# Reading a Nanobody Interface, One Substitution at a Time

The target is a nuclear transport factor 2 family protein from Sphingomonadaceae, and the sequence here may be only one domain of it. The binder is a nanobody of 122 residues, numbered sequentially along the chain shown rather than by an antibody scheme.

Every structure and every effect on binding described here is computed, read from a structure prediction model's scoring of the interface, and none is measured.

Target sequence: MSAEDNKALLRAYFQDVSDGRTADAWDKLAEDALWTVPGHSPLAGTYTKDELAALTERTILARLKDGMTITVKGMVAEGDKVAVEFESRGEREDGKVYAMPYHFLFTVKDGKLWRCVEYLDTHHYVDVILN

Starting nanobody: QVQLVESGGGLVQPGGSLRLSCAASGFTFSLYSMGWYRQAPGKQRELVARFSGPGYTYYADSVKGRFTISGDNAKNTVYLQMNSLKPEDTAVYYCNAKKKRLFPSEEPEDYWGQGTQVTVSS

How does the starting design sit? In the model, its long CDR3 lies along the target strand M68 to I70. There F103 packs against the target's V17, T22, M68 and I70, while S105 reaches the loop around G20. Binder residues K98 and R101 form salt bridges with the target's D66. On the other side, CDR2 covers the target helix carrying A62 and R63, and R50 pairs with E93. CDR1 adds one hydrogen bond, from S30 to E57.

## CDR2 over the helix, CDR3 along the strand

Take two aromatic residues, Y56 in CDR2 and F103 in CDR3, and move the hydroxyl from one to the other: Y56F with F103Y. Rank this variant against the current lead: which binds the target more strongly? The lead does, by a wide predicted margin, and it stays. Y56 had packed on A62 and R63 and hydrogen-bonded to the backbone of I129; F103 sat among mostly nonpolar residues. Phenylalanine cannot make that hydrogen bond, and tyrosine brings a polar group to a greasy site. Either could be the cause, and the variant's own pose is too uncertain to say.

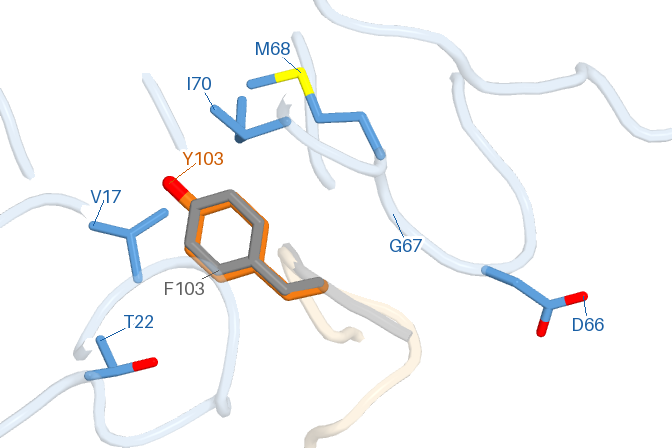
Close-up of F103Y, with the old side chain in gray, the new one in orange and target residues including V17, T22, M68 and I70 in blue. Throughout, dashed lines are the polar contacts of just the one model drawn; only those that persist from model to model count as bonds in the text.

How would S52W in CDR2, together with R101L in CDR3, change the interaction? It is predicted to weaken it greatly, so the lead is unchanged. S52 is a small residue that hydrogen-bonds to the backbone of A62, and R101 holds a salt bridge with D66. Leucine has no charge to offer D66, and tryptophan is far bulkier than serine. The new contacts cannot be read with confidence, and the two effects cannot be separated.

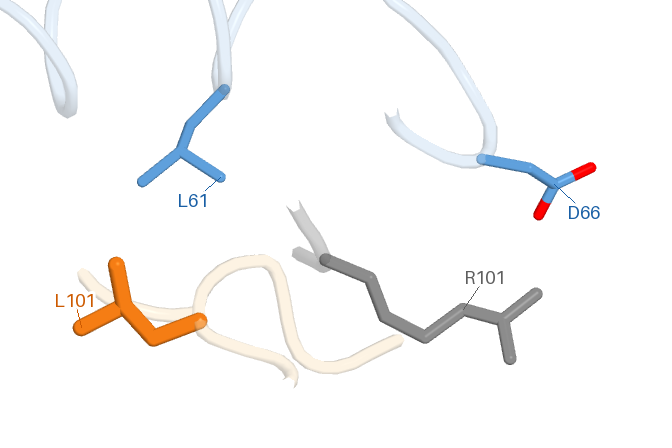
Close-up of R101L, laid onto the earlier design's pose, with the target's L61 and D66.

Does Y56E, paired with F103M, reduce binding? Yes, the model expects a large loss, and the lead stays put. Glutamate replaces an aromatic ring that packed on A62 and R63, while methionine keeps position 103 nonpolar. Swapping a ring for a charge looks like the harsher change, but that is only a suspicion: the pose is unreliable and the pair was tried together.

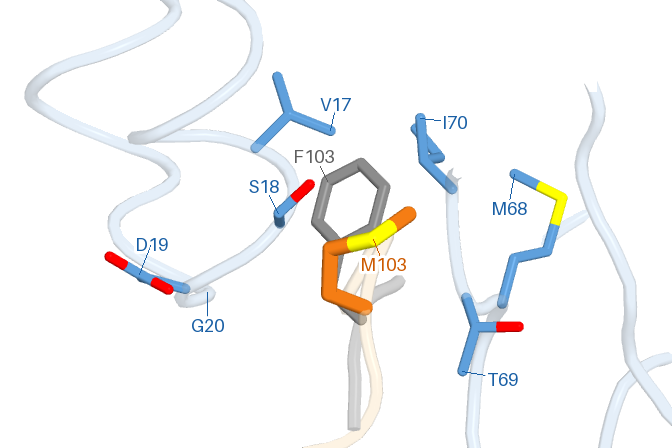
Close-up of F103M beside the target's V17, M68, T69 and I70.

## CDR1 at the helix end, CDR2 at E93

Now consider S33 in CDR1, which makes no steady contact with the target. Were the binder to carry S33K, how would it fare relative to the current lead? Likely better, so S33K is carried forward. The lysine side chain now hydrogen-bonds to the backbone of L61, L64 and K65 and packs on A62. R101 also gains packing on D66. A long, charged side chain plausibly reaches polar backbone that serine is too short to touch.

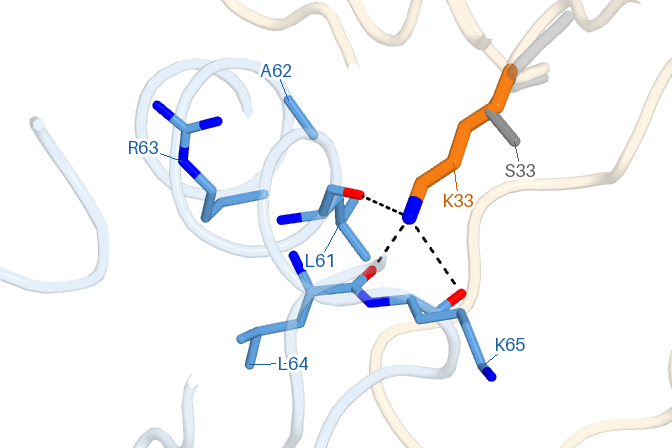
Close-up of S33K near the target's L61, A62, L64 and K65.

Rank Y58Q, in CDR2, against this new lead: which binds more strongly? The lead, by a large predicted margin, and it is kept. Y58 packs on both E93 and D94; Q58 keeps only E93. Neighbors suffer too: L47 and R50 lose their packing on E93, and K33 loses its hydrogen bond to L61, while L31 gains only some packing on E57. The likely lesson is that glutamine lacks the broad aromatic surface this loop was resting against.

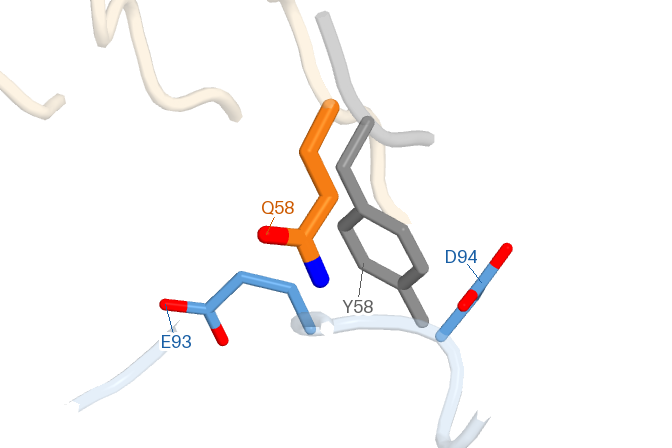
Close-up of Y58Q against the target's E93 and D94.

How would S52N and Y56M, both in CDR2, change the interaction? The prediction is a severe weakening, and the lead does not move. S52 had bonded to and packed on A62; Y56 had covered A62 and R63 and bonded to the backbone of I129. Methionine is nonpolar and cannot replace that last bond, which may be part of the cost. Asparagine's share is unknown, since neither new side chain is placed reliably.

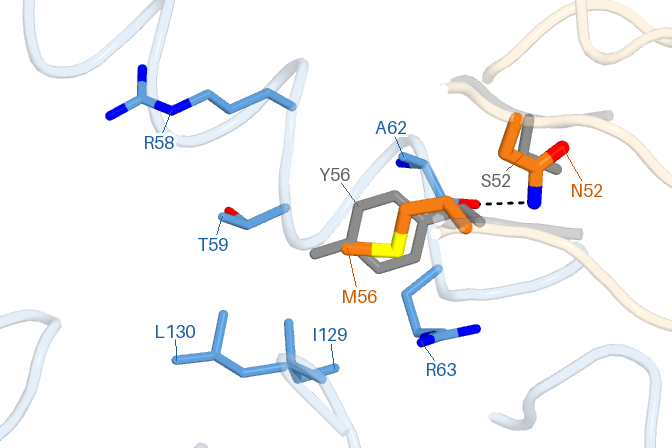
Close-up of Y56M and S52N around the target's A62, R63 and I129.

## The acidic spots E57 and E93, and the loop at G20

Does L31S in CDR1, combined with D110Y near the end of CDR3, reduce binding? No, the model predicts an increase, and both substitutions join the lead. L31 hardly met E57, whereas S31 hydrogen-bonds to it, a sensible match of a polar side chain with a charged one. K100 also gains a hydrogen bond to the backbone of E57, though E106 loses its packing on T22. Position 110 makes no steady contact before or after, so its part in the gain stays open.

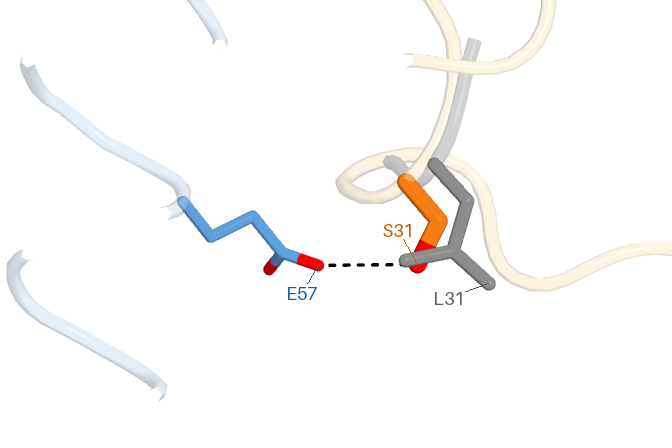
Close-up of L31S facing the target's E57.

Were the binder to carry S105T, in CDR3, how would it fare? Likely on par with the current lead, which therefore stays as it is. T105 keeps the hydrogen bonds to the backbone of S18 and G20 and the packing on D19, and adds packing on S18. Threonine retains serine's hydroxyl, which probably explains why so little changes.

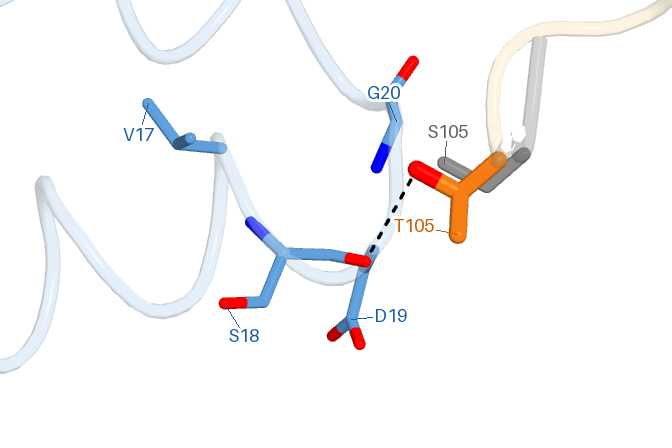
Close-up of S105T near the target's S18, D19 and G20.

Keep S105T and add R50H in CDR2. Rank the pair against the lead: which binds more strongly? The lead, according to the prediction, and it holds its place. S105T alone made no real difference in this same background, so suspicion falls on R50H. R50 packs on E93 and forms a salt bridge with it; H50 manages a hydrogen bond. Histidine is a weaker partner for an acid, being often uncharged. Contacts from K33, K98 and R101 thin out as well.

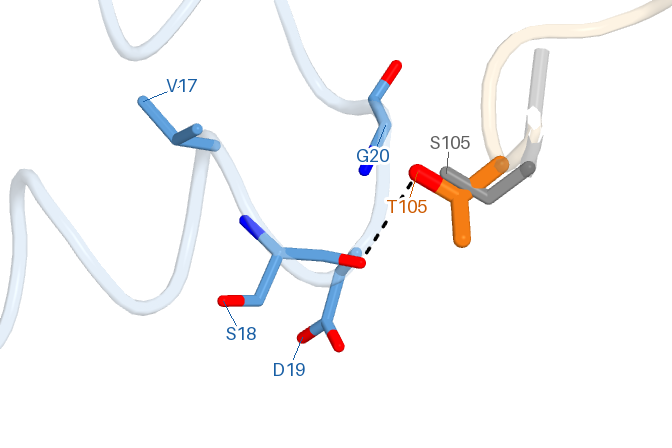
Close-up of S105T, from the variant that also carries R50H, with the target's S18, D19 and G20.

## The CDR3 stretch from 102 to 105

How would F103M with P104A change the interaction? It is expected to strengthen it greatly, and both substitutions enter the lead. M103 still packs on V17, M68 and I70 and adds T69. P104 had packed on M68 and T69; A104 gives that up for a backbone-to-backbone hydrogen bond with M68. Flexible, nonpolar methionine suits this greasy site, and alanine's backbone is freer to hydrogen-bond than proline's. Some contacts are traded away, including R101's backbone bond with G67, and the pair's gain cannot be divided.

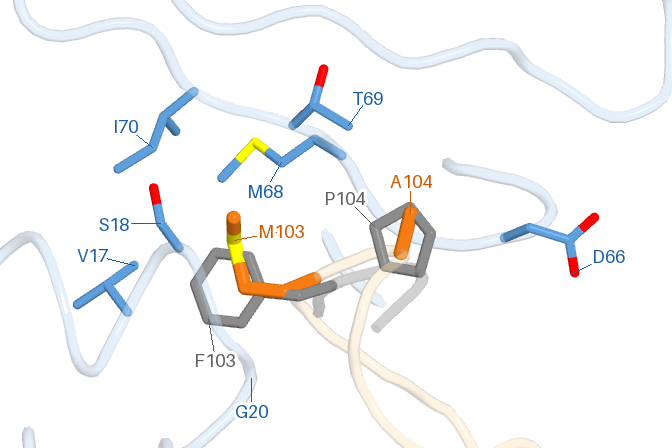
Close-up of F103M and P104A along the target's M68, T69 and I70, with V17 nearby.

Does returning position 103 to phenylalanine, M103F, along with G55E in CDR2, reduce binding? Yes, it is predicted to, and the lead keeps its methionine. F103 now packs only on V17 and I70, losing M68 and T69. E55 finds no steady contact. The hydrogen bonds from S30 and K100 to E57 also vanish. The thinner packing at 103 fits the loss, but G55E may contribute.

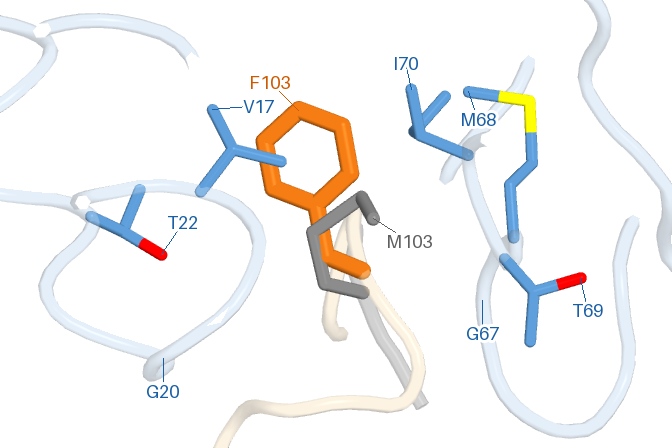
Close-up of M103F with the target's V17, M68, T69 and I70.

Were the binder to carry L102Y and S105G, both in CDR3, how would it fare? Likely far worse than the lead, which stands. L102 loses its side-chain packing on L61 and M68 when it becomes tyrosine, keeping only the backbone bond with M68. G105 has no side chain to bond with S18 and G20, and its contacts disappear. The whole pose shifts, so the blame cannot be apportioned.

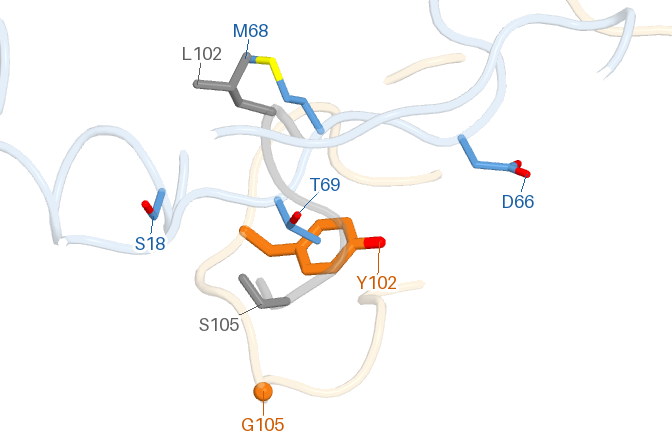
Close-up of L102Y and S105G, with the old binder laid onto the new pose and the target's S18, M68 and T69 shown.

## Around the rim: positions 58, 106, 33, 56 and 30

Rank Y58F against the current lead: which binds more strongly? Neither; the two look equivalent in the prediction, and the lead is retained. F58 packs on E93 and D94 just as Y58 does. Set beside Y58Q, this suggests that the aromatic ring matters here and the hydroxyl does not.

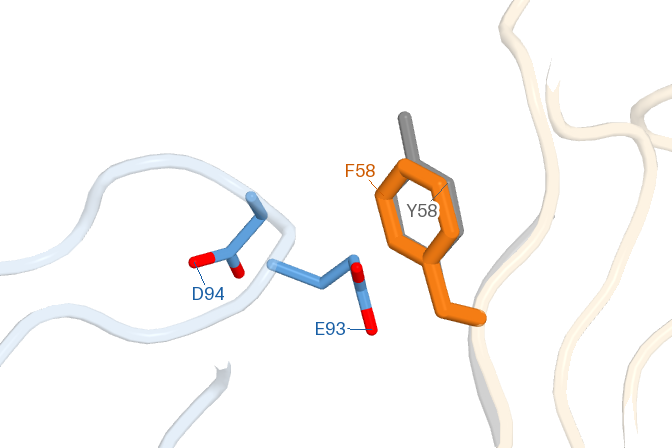
Close-up of Y58F against the target's E93 and D94.

How would S31T in CDR1, with E106A in CDR3, change the interaction? It would weaken it, by the model's estimate, so neither is adopted. T31 loses the hydrogen bond to E57, even though it still has a hydroxyl. A106 is too small to keep E106's packing on G20 and T22, leaving only a faint touch on G20. Both losses point the same way, and nothing separates them.

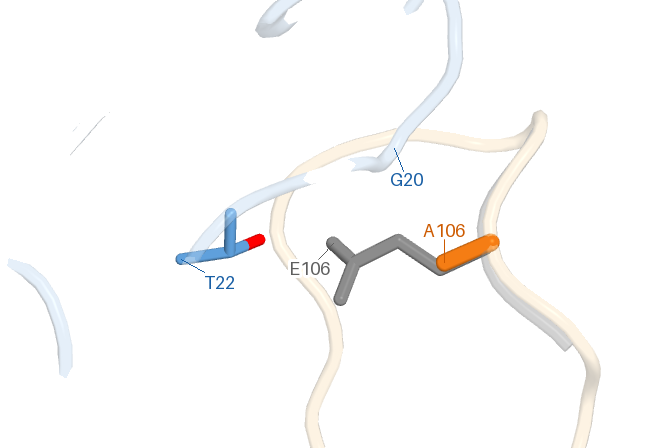
Close-up of E106A near the target's G20 and T22.

Does K33I reduce binding? Yes, and the predicted loss is large; K33 remains in the lead. The lysine's hydrogen bonds to the backbone of L61, L64 and K65 go, along with its packing on A62, and I33 only grazes L61 and L64. S30 loses its bond to E57 too. Isoleucine is nonpolar and cannot satisfy the exposed backbone that lysine serves.

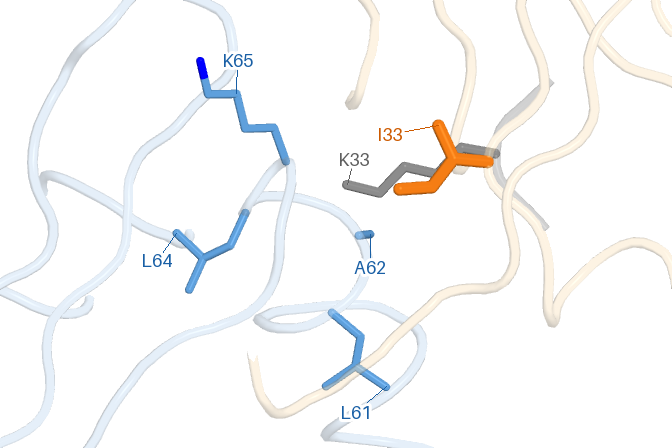
Close-up of K33I near the target's L61, A62, L64 and K65.

Were the binder to carry Y56L in CDR2 and A104P in CDR3, how would it fare? Likely far worse, and the lead is unchanged. L56 packs on R63 but loses A62 and the bond to I129's backbone, having no polar group to make it. P104 regains packing on M68 and T69 but gives up its backbone bond with M68. Either change could be costly.

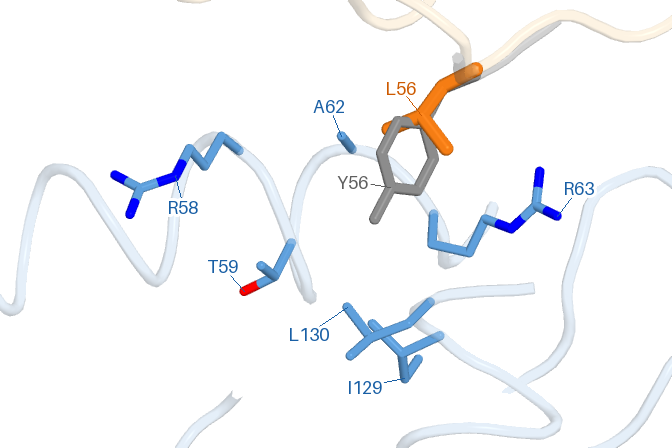
Close-up of Y56L around the target's A62, R63 and I129.

Rank S30E, in CDR1, against the lead: which binds more strongly? Neither, as far as the prediction can tell, and S30 stays. E30 loses the hydrogen bond to E57, as one might expect of two acids. Yet the result holds, and the contacts do not explain why.

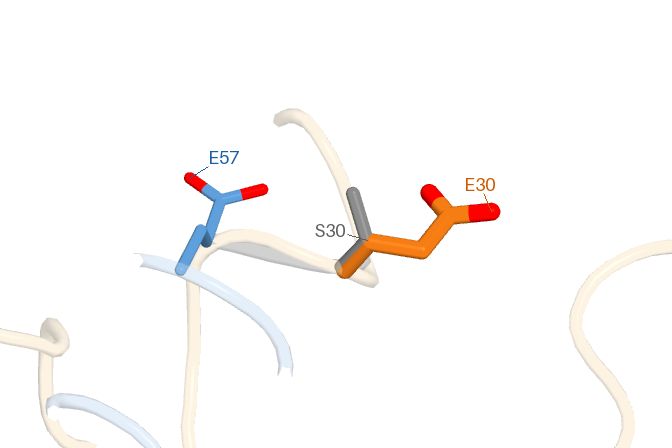
Close-up of S30E facing the target's E57.

## What this target wants from a binder

The overall best is the lead carrying L31S, S33K, F103M, P104A and D110Y, and it is predicted to bind far more strongly than the starting design.

Final design: QVQLVESGGGLVQPGGSLRLSCAASGFTFSSYKMGWYRQAPGKQRELVARFSGPGYTYYADSVKGRFTISGDNAKNTVYLQMNSLKPEDTAVYYCNAKKKRLMASEEPEYYWGQGTQVTVSS

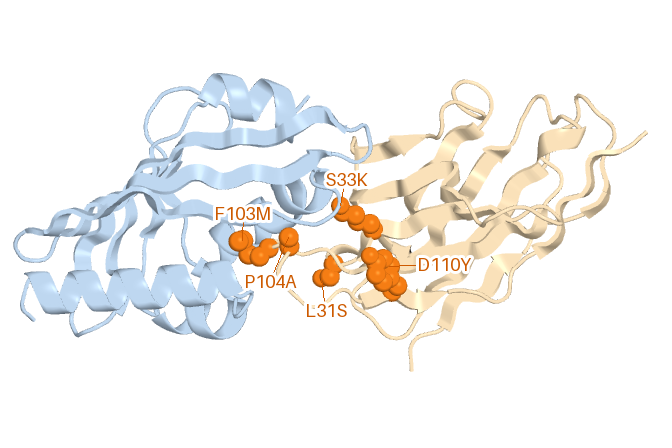
The whole final complex, with the target in pale blue, the binder in pale orange and the side chains that differ from the start as orange spheres.

The predictions favor a binder that meets each patch in kind. Position 33 carries the clearest lesson: lysine, reaching the backbone of L61, L64 and K65, beats both serine and isoleucine. Position 58 needs an aromatic ring over E93 and D94; tyrosine and phenylalanine serve equally, glutamine poorly. Arginine at 50 suits acidic E93 better than histidine appears to.

Along the strand, methionine at 103 with alanine at 104 is the favored pair, though their shares are unknown. Position 105 accepts serine or threonine. Leucine at 102 and glutamate at 106 look worth keeping, but were only changed alongside other residues.

Y56 deserves caution: phenylalanine, glutamate, methionine and leucine all accompany large predicted losses, always with a second substitution. The same doubt covers S52 and R101. At 31, serine is favored, with less certainty, while 30 tolerates glutamate.

What should be avoided? Above all, a nonpolar side chain at 33 and a non-aromatic one at 58; probably also anything that gives up the charge facing E93 or D66.